Scientist: The target is a HepT-like ribonuclease domain-containing protein from the Terrabacteria group.

Target sequence: MSRRSQESYLWDIADSCRAILEFTQGRSFSDYKEDRMLRRAVERELSIVGEAVSQAARRFPEMEQYIGDVRQIVGFRNRIIHAYADVDPAIIWGIVRNEVPPLLEMAEALLGERP

Starting antibody Fv: VH: DVQLQESGPSLVKPSQTLSLTCSVTGDSVEYGAWSWIRKFPGNRLEYMGYVFLLDDTHYNPSLKSRISITRDTSKNQYYLDLNSVTTEDTATYYCANQRGYYWGQGTLVTVSA VL: DIVLTQSPATLSVTPGNSVSLSCRASQSINVFLHWYQQKSHESPRLLIKYAHLLHSGIPSRFRGRGRGTRFRLSINSVETEDFGMYFCQQTLSSPSTFGGGTKLEIK

Backbone model:
Amino acid sequence: MSRRSQESYLWDIADSCRAILEFTQGRSFSDYKEDRMLRRAVERELSIVGEAVSQAARRFPEMEQYIGDVRQIVGFRNRIIHAYADVDPAIIWGIVRNEVPPLLEMAEALLGERP
Amino acid sequence: DVQLQESGPSLVKPSQTLSLTCSVTGDSVEYGAWSWIRKFPGNRLEYMGYVFLLDDTHYNPSLKSRISITRDTSKNQYYLDLNSVTTEDTATYYCANQRGYYWGQGTLVTVSA
Amino acid sequence: DIVLTQSPATLSVTPGNSVSLSCRASQSINVFLHWYQQKSHESPRLLIKYAHLLHSGIPSRFRGRGRGTRFRLSINSVETEDFGMYFCQQTLSSPSTFGGGTKLEIK
Repeated sequence: MSRRSQESYLWDIADSCRAILEFTQGRSFSDYKEDRMLRRAVERELSIVGEAVSQAARRFPEMEQYIGDVRQIVGFRNRIIHAYADVDPAIIWGIVRNEVPPLLEMAEALLGERP
Repeated sequence: DVQLQESGPSLVKPSQTLSLTCSVTGDSVEYGAWSWIRKFPGNRLEYMGYVFLLDDTHYNPSLKSRISITRDTSKNQYYLDLNSVTTEDTATYYCANQRGYYWGQGTLVTVSA
Repeated sequence: DIVLTQSPATLSVTPGNSVSLSCRASQSINVFLHWYQQKSHESPRLLIKYAHLLHSGIPSRFRGRGRGTRFRLSINSVETEDFGMYFCQQTLSSPSTFGGGTKLEIK
């Protein structure tokens, strides 16, 4: 099995968070609720984030500290998987607004080498 | 656009419970993490704790036997209860989101007989 | 708990000059250090996130640097509205902690 670096996981987290923010830019909750393609895209990207977080935390103990409540991030990934046919759009929208931006900022800060 | 405002008593007697409310507009308390911070006389700041998704709570160990942070999503409010206060709990209390982007104006609570 | 030691305790400066404030952590906190300003009778105001990221709406004369245990906040060409208290905060280790503050005052 190829080994992934800590930076590789952080890159995936940042990339999916950016995609979510790009997909939802300029959109309201009403727009999100009515657009099935948008909902599925966001749900998939959140699943990718949750899986990357879960794997990074298992491989790199310090990542658990960096990401904070890893159980809750993994928990929303599991909720999406288990409720495949009927994920509450309001829950997802709240995560997009409140969790995705700070997670992206953290990932970028850890990856950044700027002076 | 997000605004937080503390409310509650300005004077509490020793041994009583200090109860404060933070009213939030422009965002929902159901999501994210919502915290309480206090500033003692002499400019010392103390992070008290926060409530997070699914009512998961995280408290400063120095307060964990006395502190409770809860929320009411129907009123879009969250609360601080600090039990068995002493004069050492006199401080300005702030509500803030966990990231520190938005803060209330702060409310001075004095604990005295 | 992680102790954050800020120095100096007080900095006197003439407007137009530049200053640098120090925050030192008792153990490594990577980039998980944030800077706040608090003026008299106001709430804390977030300036810098993750050691070096400028918070939205903060003037570019504020700069943060550092990683690990040593951090600095620089203010290029101090303006009269910049006087007040400055605090660092770490968010890596629970409980989150604050430094004791640096007071920036007019000469």

All structures and outcomes here come from comparing computed predictions, not from measurements.

With each chain numbered sequentially, heavy marked H:, light L: and target unprefixed, what does H:Tyr31Asp/H:Phe52Tyr/L:Phe32Arg/L:His52Phe do?

Colleague: H:Tyr31 hydrogen-bonds to the target's Ala90 backbone and lies against Ile91, Gly94 and Asn98. H:Phe52 meets Asp69, Gln72 and Glu99, L:Phe32 covers Tyr66, Met106 and Leu110, and L:His52 grazes Ala109. The variant ranks far lower and cannot be placed reliably. Putting charges against two largely nonpolar patches may be responsible, though no edit is isolated.

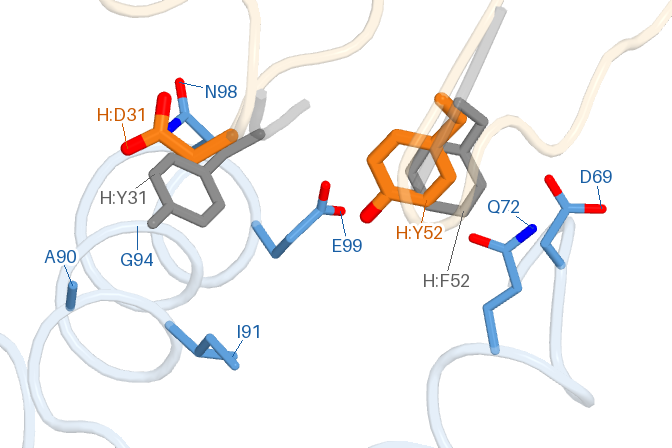
H:Tyr31Asp/H:Phe52Tyr overlaid on the earlier pose, with old side chains gray, new ones orange and target residues, including Asp69, Ile91 and Glu99, blue. These views use one predicted model apiece and draw its polar contacts as dashes; a bond that most other predictions lack is treated as absent in the text.

Scientist: What about H:Arg99Lys/H:Tyr101Ser/L:Phe32Tyr/L:Leu92Thr?

Colleague: In CDR-H3, H:Arg99 rests on Pro102 and H:Tyr101 hydrogen-bonds to Glu105. L:Leu92 touches Gln65 and shares Tyr66 with L:Phe32. This trial comes out far behind in the prediction, with no dependable pose. The smaller, polar serine and threonine may give up useful contacts, but any of the edits could contribute.

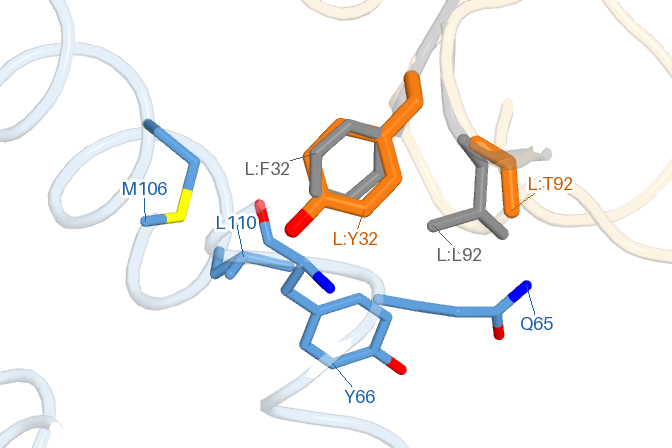
L:Phe32Tyr/L:Leu92Thr overlaid on the earlier pose near target Gln65, Tyr66, Met106 and Leu110.

Scientist: And H:Tyr50Asn by itself?

Colleague: H:Tyr50, in CDR-H2, hydrogen-bonds to target Asp69. The variant ranks about the same, so the starting sequence remains the working design. Asparagine makes no lasting contact and H:His58 also loses its bond to Asp69, but H:Asp56 no longer sits near that like charge. Reduced repulsion may offset the lost bonds.

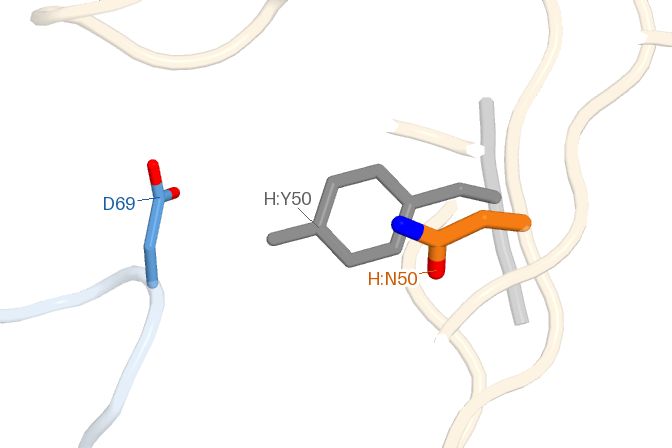
H:Tyr50Asn with target Asp69.

Scientist: What happens with L:Phe32Gln?

Colleague: This CDR-L1 ring lies against Tyr66, Met106 and Leu110. Replacing it is predicted to weaken binding greatly, and no trustworthy pose emerges. A flexible, polar amide is probably a poor substitute for a broad ring on that hydrophobic patch.

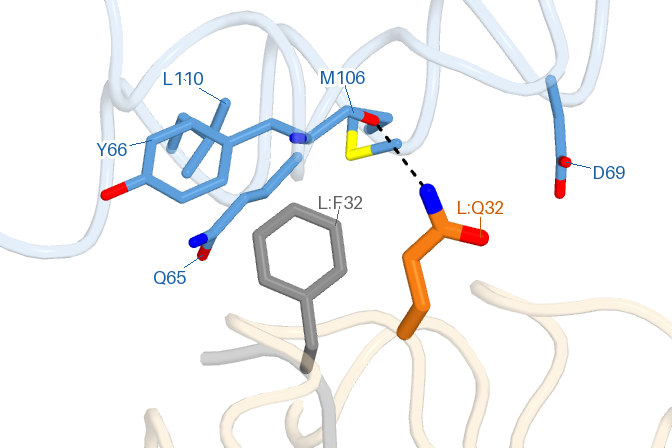
L:Phe32Gln among target residues including Tyr66, Met106 and Leu110.

Scientist: How does L:Thr91Ser fare?

Colleague: L:Thr91, in CDR-L3, has no consistent contact with the target. The edit comes out about level in the prediction and is not kept. Serine makes no steady contact either, so the missing methyl group seems to matter little.

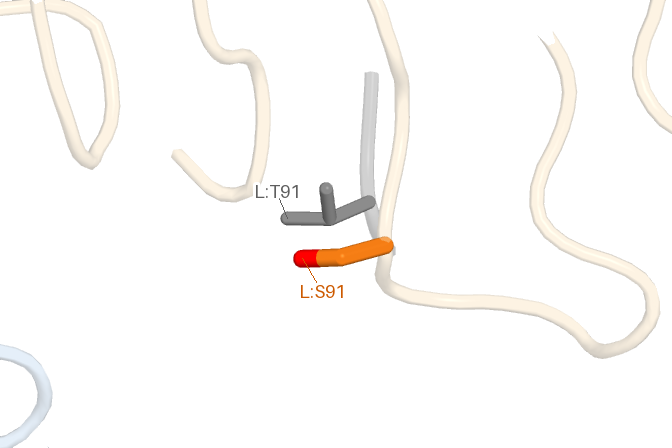
L:Thr91Ser, with no target residue close enough to draw.

Scientist: What does L:Phe32Asp do?

Colleague: It replaces the same ring over Tyr66, Met106 and Leu110. By the model, the variant is far less likely to bind. Its placement is uncertain, but burying a short carboxylate among hydrophobic side chains would be costly. Together with glutamine, this suggests the position needs nonpolar bulk.

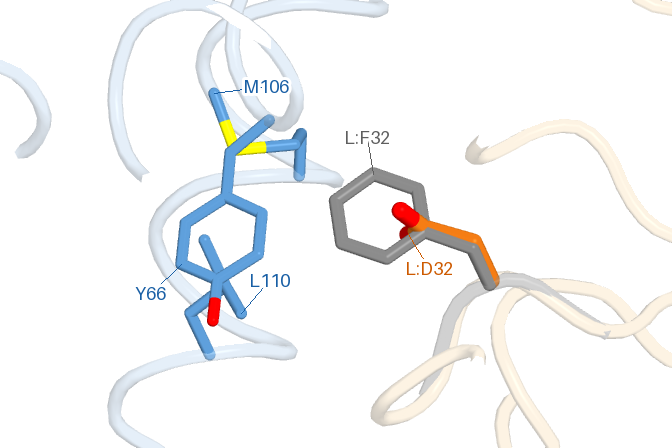
L:Phe32Asp overlaid on the earlier pose beside target Tyr66, Met106 and Leu110.

Scientist: What about H:Tyr31Phe/H:Gly32Ser/H:Asp56Ile/H:Arg99His?

Colleague: In CDR-H1, H:Tyr31 bonds to the Ala90 backbone and touches Ile91, Gly94 and Asn98, while H:Gly32 skims Asn98 and Glu99. H:Asp56 sits near Asp69, and H:Arg99 on Pro102. The combination ranks higher and becomes the working design.

H:Phe31 lies against Ala90, Ile91 and Gly94, H:Ser32 reaches Asn98, and H:His99 stays on Pro102. H:Ile56 has no stable contact but removes the like-charge pairing. Nearby, H:Phe52 trades Gln72 for Ile73, and H:Leu54 gains Phe76. Less repulsion and more nonpolar packing plausibly help, though the credit belongs to the whole set.

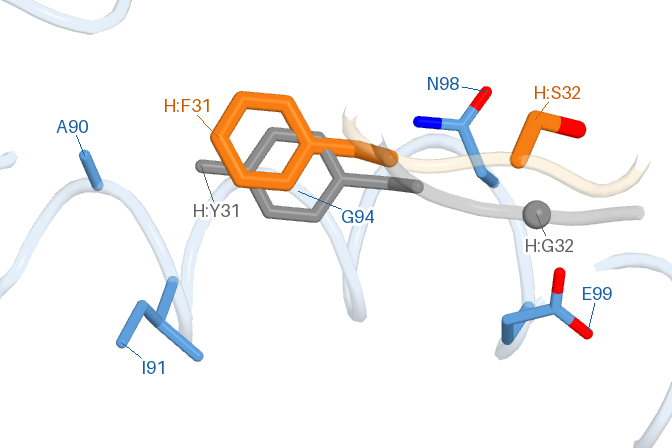
H:Tyr31Phe/H:Gly32Ser with target Ala90, Ile91, Gly94, Asn98 and Glu99.

Scientist: On that background, what does L:Lys49Tyr do?

Colleague: This framework lysine lies along target Glu105 and forms a salt bridge with it. The edit is predicted to weaken binding sharply. Tyrosine still touches Glu105 and hydrogen-bonds to it, which suggests that the positive charge matters and a neutral donor cannot replace it.

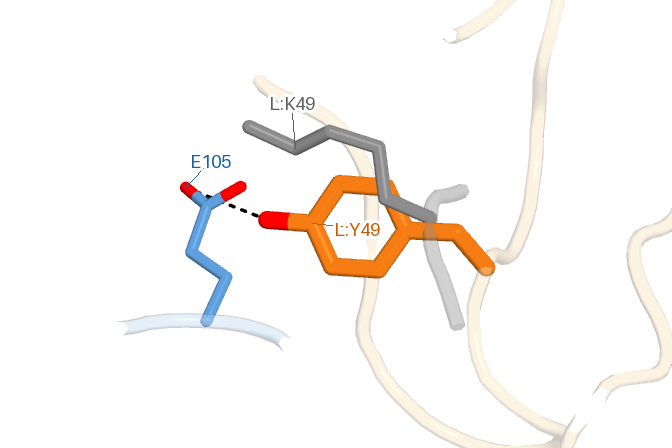
L:Lys49Tyr beside target Glu105.

Scientist: And H:Phe31Leu?

Colleague: The ring covers Ala90, Ile91 and Gly94. The variant is about as likely to bind, by the model, and phenylalanine stays. Leucine covers the same residues and adds a hydrogen bond from its backbone to Asn98, so this patch appears to accept an aliphatic side chain too.

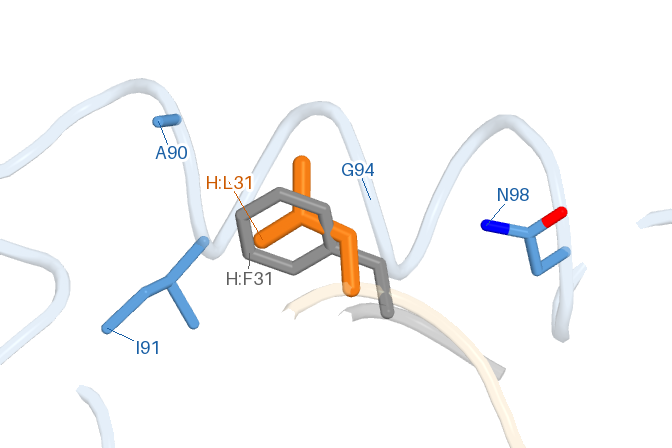
H:Phe31Leu with target Ala90, Ile91, Gly94 and Asn98.

Scientist: How does H:Tyr50Trp/H:Leu54Ile/L:Asn30Ile/L:Phe32Tyr compare?

Colleague: Beforehand, H:Tyr50 bonds to Asp69, H:Leu54 touches Phe76, L:Asn30 bonds to Tyr66, and L:Phe32 occupies its hydrophobic patch. The variant comes out behind in the prediction.

The pose shifts, leaving H:Trp50 just brushing Gln72 and H:Ile54 without a steady partner. L:Ile30 meets Gln65 and Tyr66 without the hydrogen bond, while L:Tyr32 bonds to the Tyr66 backbone but leaves Leu110. These losses may outweigh gains such as a salt bridge from H:Asp27 to Arg97, though the edits cannot be judged separately.

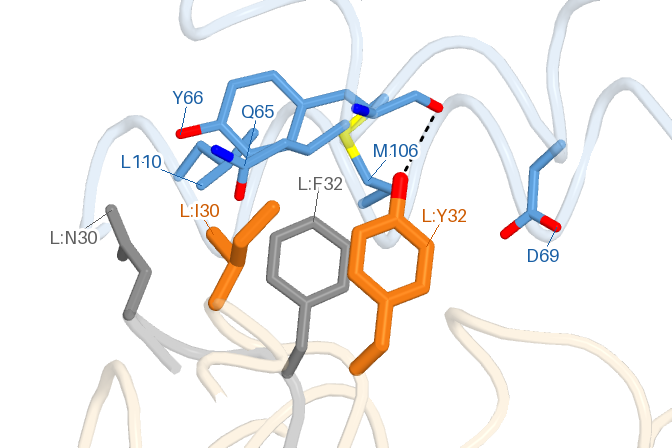
L:Phe32Tyr/L:Asn30Ile near target Gln65, Tyr66, Met106 and Leu110.

Scientist: What happens with H:His99Met?

Colleague: The histidine rests on target Pro102. The edit ranks lower. Methionine touches the same proline, so the contacts do not explain the difference.

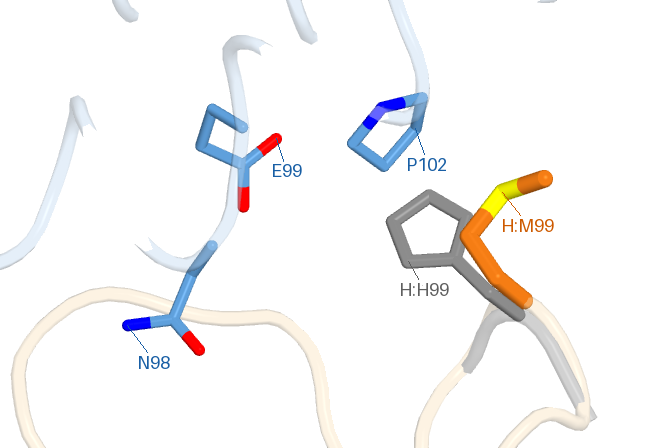
H:His99Met with target Asn98, Glu99 and Pro102.

Scientist: And with H:Phe52Leu?

Colleague: This CDR-H2 ring contacts Ile73 and Glu99. Predicted binding is essentially unchanged, and the edit is not carried forward. Leucine keeps Ile73 and exchanges Glu99 for Asp69, to which H:Gln98 gains a hydrogen bond. The changes may roughly cancel.

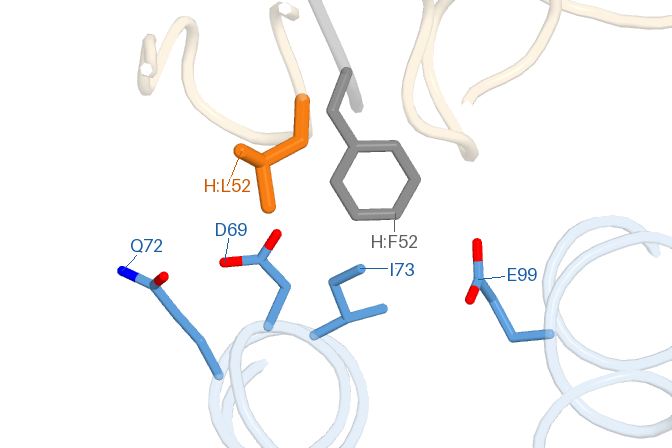
H:Phe52Leu with target Asp69, Gln72, Ile73 and Glu99.

Scientist: What does H:Tyr101Asp/L:Phe32Met/L:Tyr50Phe/L:Ser93Arg do?

Colleague: H:Tyr101 bonds to Glu105, and L:Tyr50, in CDR-L2, spans Glu105, Met106 and Ala109. L:Phe32 covers Tyr66, Met106 and Leu110, while L:Ser93 grazes Gln65. By the model, this variant is less likely to bind.

H:Asp101 loses Glu105 and L:Met32 loses Tyr66, whereas L:Phe50 keeps its partners and L:Arg93 bonds to the Glu62 backbone. L:Asn30 also loses its bond to Tyr66, and L:Lys49 its packing against Glu105. A looser hold on Tyr66 and Glu105 is a plausible cause, with no single edit to blame.

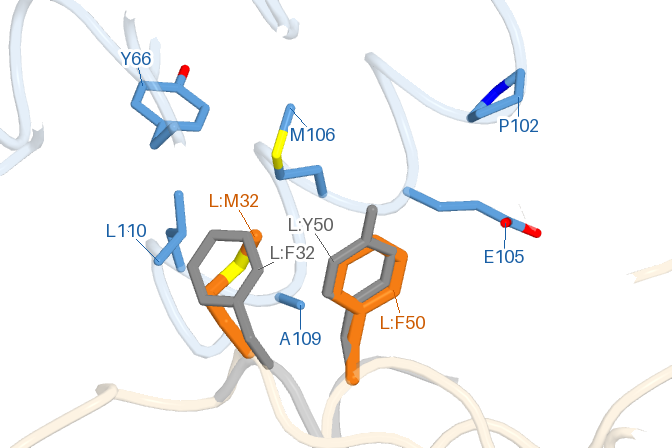
L:Tyr50Phe/L:Phe32Met near target Tyr66, Glu105, Met106, Ala109 and Leu110.

Scientist: What about H:Tyr50Phe?

Colleague: The tyrosine touches Asp69 and hydrogen-bonds to it. Removing its hydroxyl is predicted to weaken binding. Phenylalanine finds no lasting contact, H:His58 loses its bond to Asp69, and H:Leu54 leaves Phe76. Asparagine gave up the same hydrogen bonds without penalty in the starting design, perhaps because there was still repulsion from H:Asp56 to relieve.

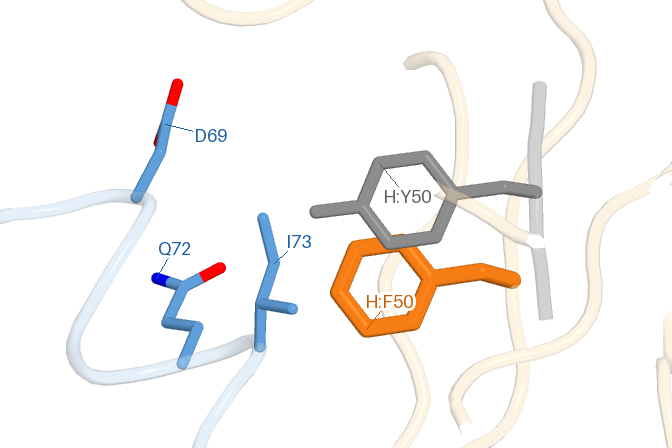
H:Tyr50Phe with target Asp69, Gln72 and Ile73.

Scientist: How does H:Ser32Gln fare?

Colleague: The serine sits against target Asn98. The edit comes out ahead in the prediction and joins the working design. Glutamine itself only brushes Arg97 and Asn98, but the pose shifts. H:Asp27 forms a salt bridge with Arg97, and H:Phe31 reaches Phe29 and Trp93, while CDR-H2 gives up contacts with Asp69, Ile73 and Phe76. The benefit therefore seems indirect. The same gains appeared in the lower-ranking trial containing H:Tyr50Trp, so they do not guarantee an improvement.

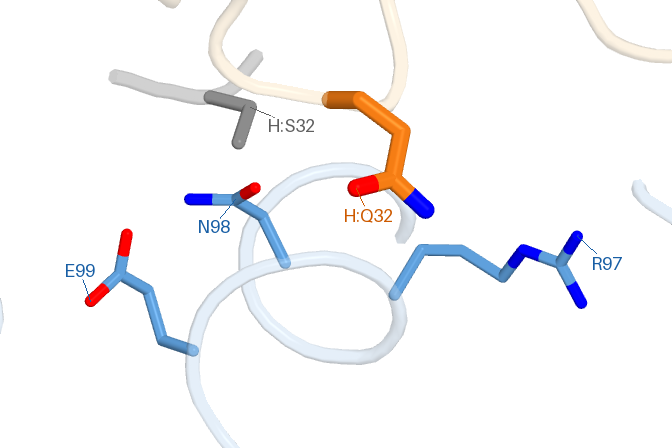
H:Ser32Gln with target Arg97, Asn98 and Glu99.

Scientist: Which design is best overall?

Colleague: The one carrying H:Tyr31Phe/H:Gly32Gln/H:Asp56Ile/H:Arg99His relative to the start. It ranks higher than the starting design, and its interface is predicted with confidence.

Its sequence is: VH: DVQLQESGPSLVKPSQTLSLTCSVTGDSVEFQAWSWIRKFPGNRLEYMGYVFLLDITHYNPSLKSRISITRDTSKNQYYLDLNSVTTEDTATYYCANQHGYYWGQGTLVTVSA VL: DIVLTQSPATLSVTPGNSVSLSCRASQSINVFLHWYQQKSHESPRLLIKYAHLLHSGIPSRFRGRGRGTRFRLSINSVETEDFGMYFCQQTLSSPSTFGGGTKLEIK

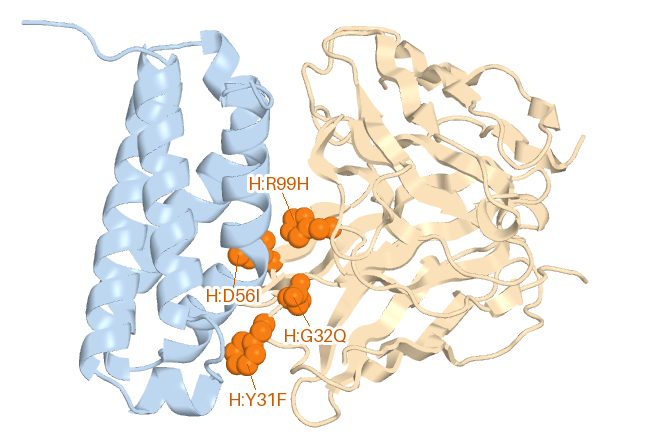
The whole final complex, with the target pale blue, the binder pale orange and side chains that differ from the start as orange spheres.

Scientist: What does this target want from a binder?

Colleague: The predictions most clearly favor a hydrophobic ring at L:32, against Tyr66 and Met106, and a positive charge at L:49, paired with Glu105. Around these, the best design keeps L:Asn30 and L:Leu92 on Tyr66, H:Tyr101 bonded to Glu105, and L:Tyr50 across Glu105, Met106 and Ala109, although none of those is tested alone.

On the heavy chain, they favor a nonpolar side chain at H:31 against the helix bearing Ala90 and Gly94. They prefer glutamine to serine at H:32, in a pose that pairs H:Asp27 with Arg97. At H:99 they prefer histidine to methionine, and in the best design that histidine rests on Pro102 and bonds to the Asn98 backbone.

They argue against glutamine or aspartate at L:32, trading the L:49 salt bridge for a neutral contact, and phenylalanine at H:50. More tentatively, they favor keeping negative charge at H:56 away from the target's Asp69.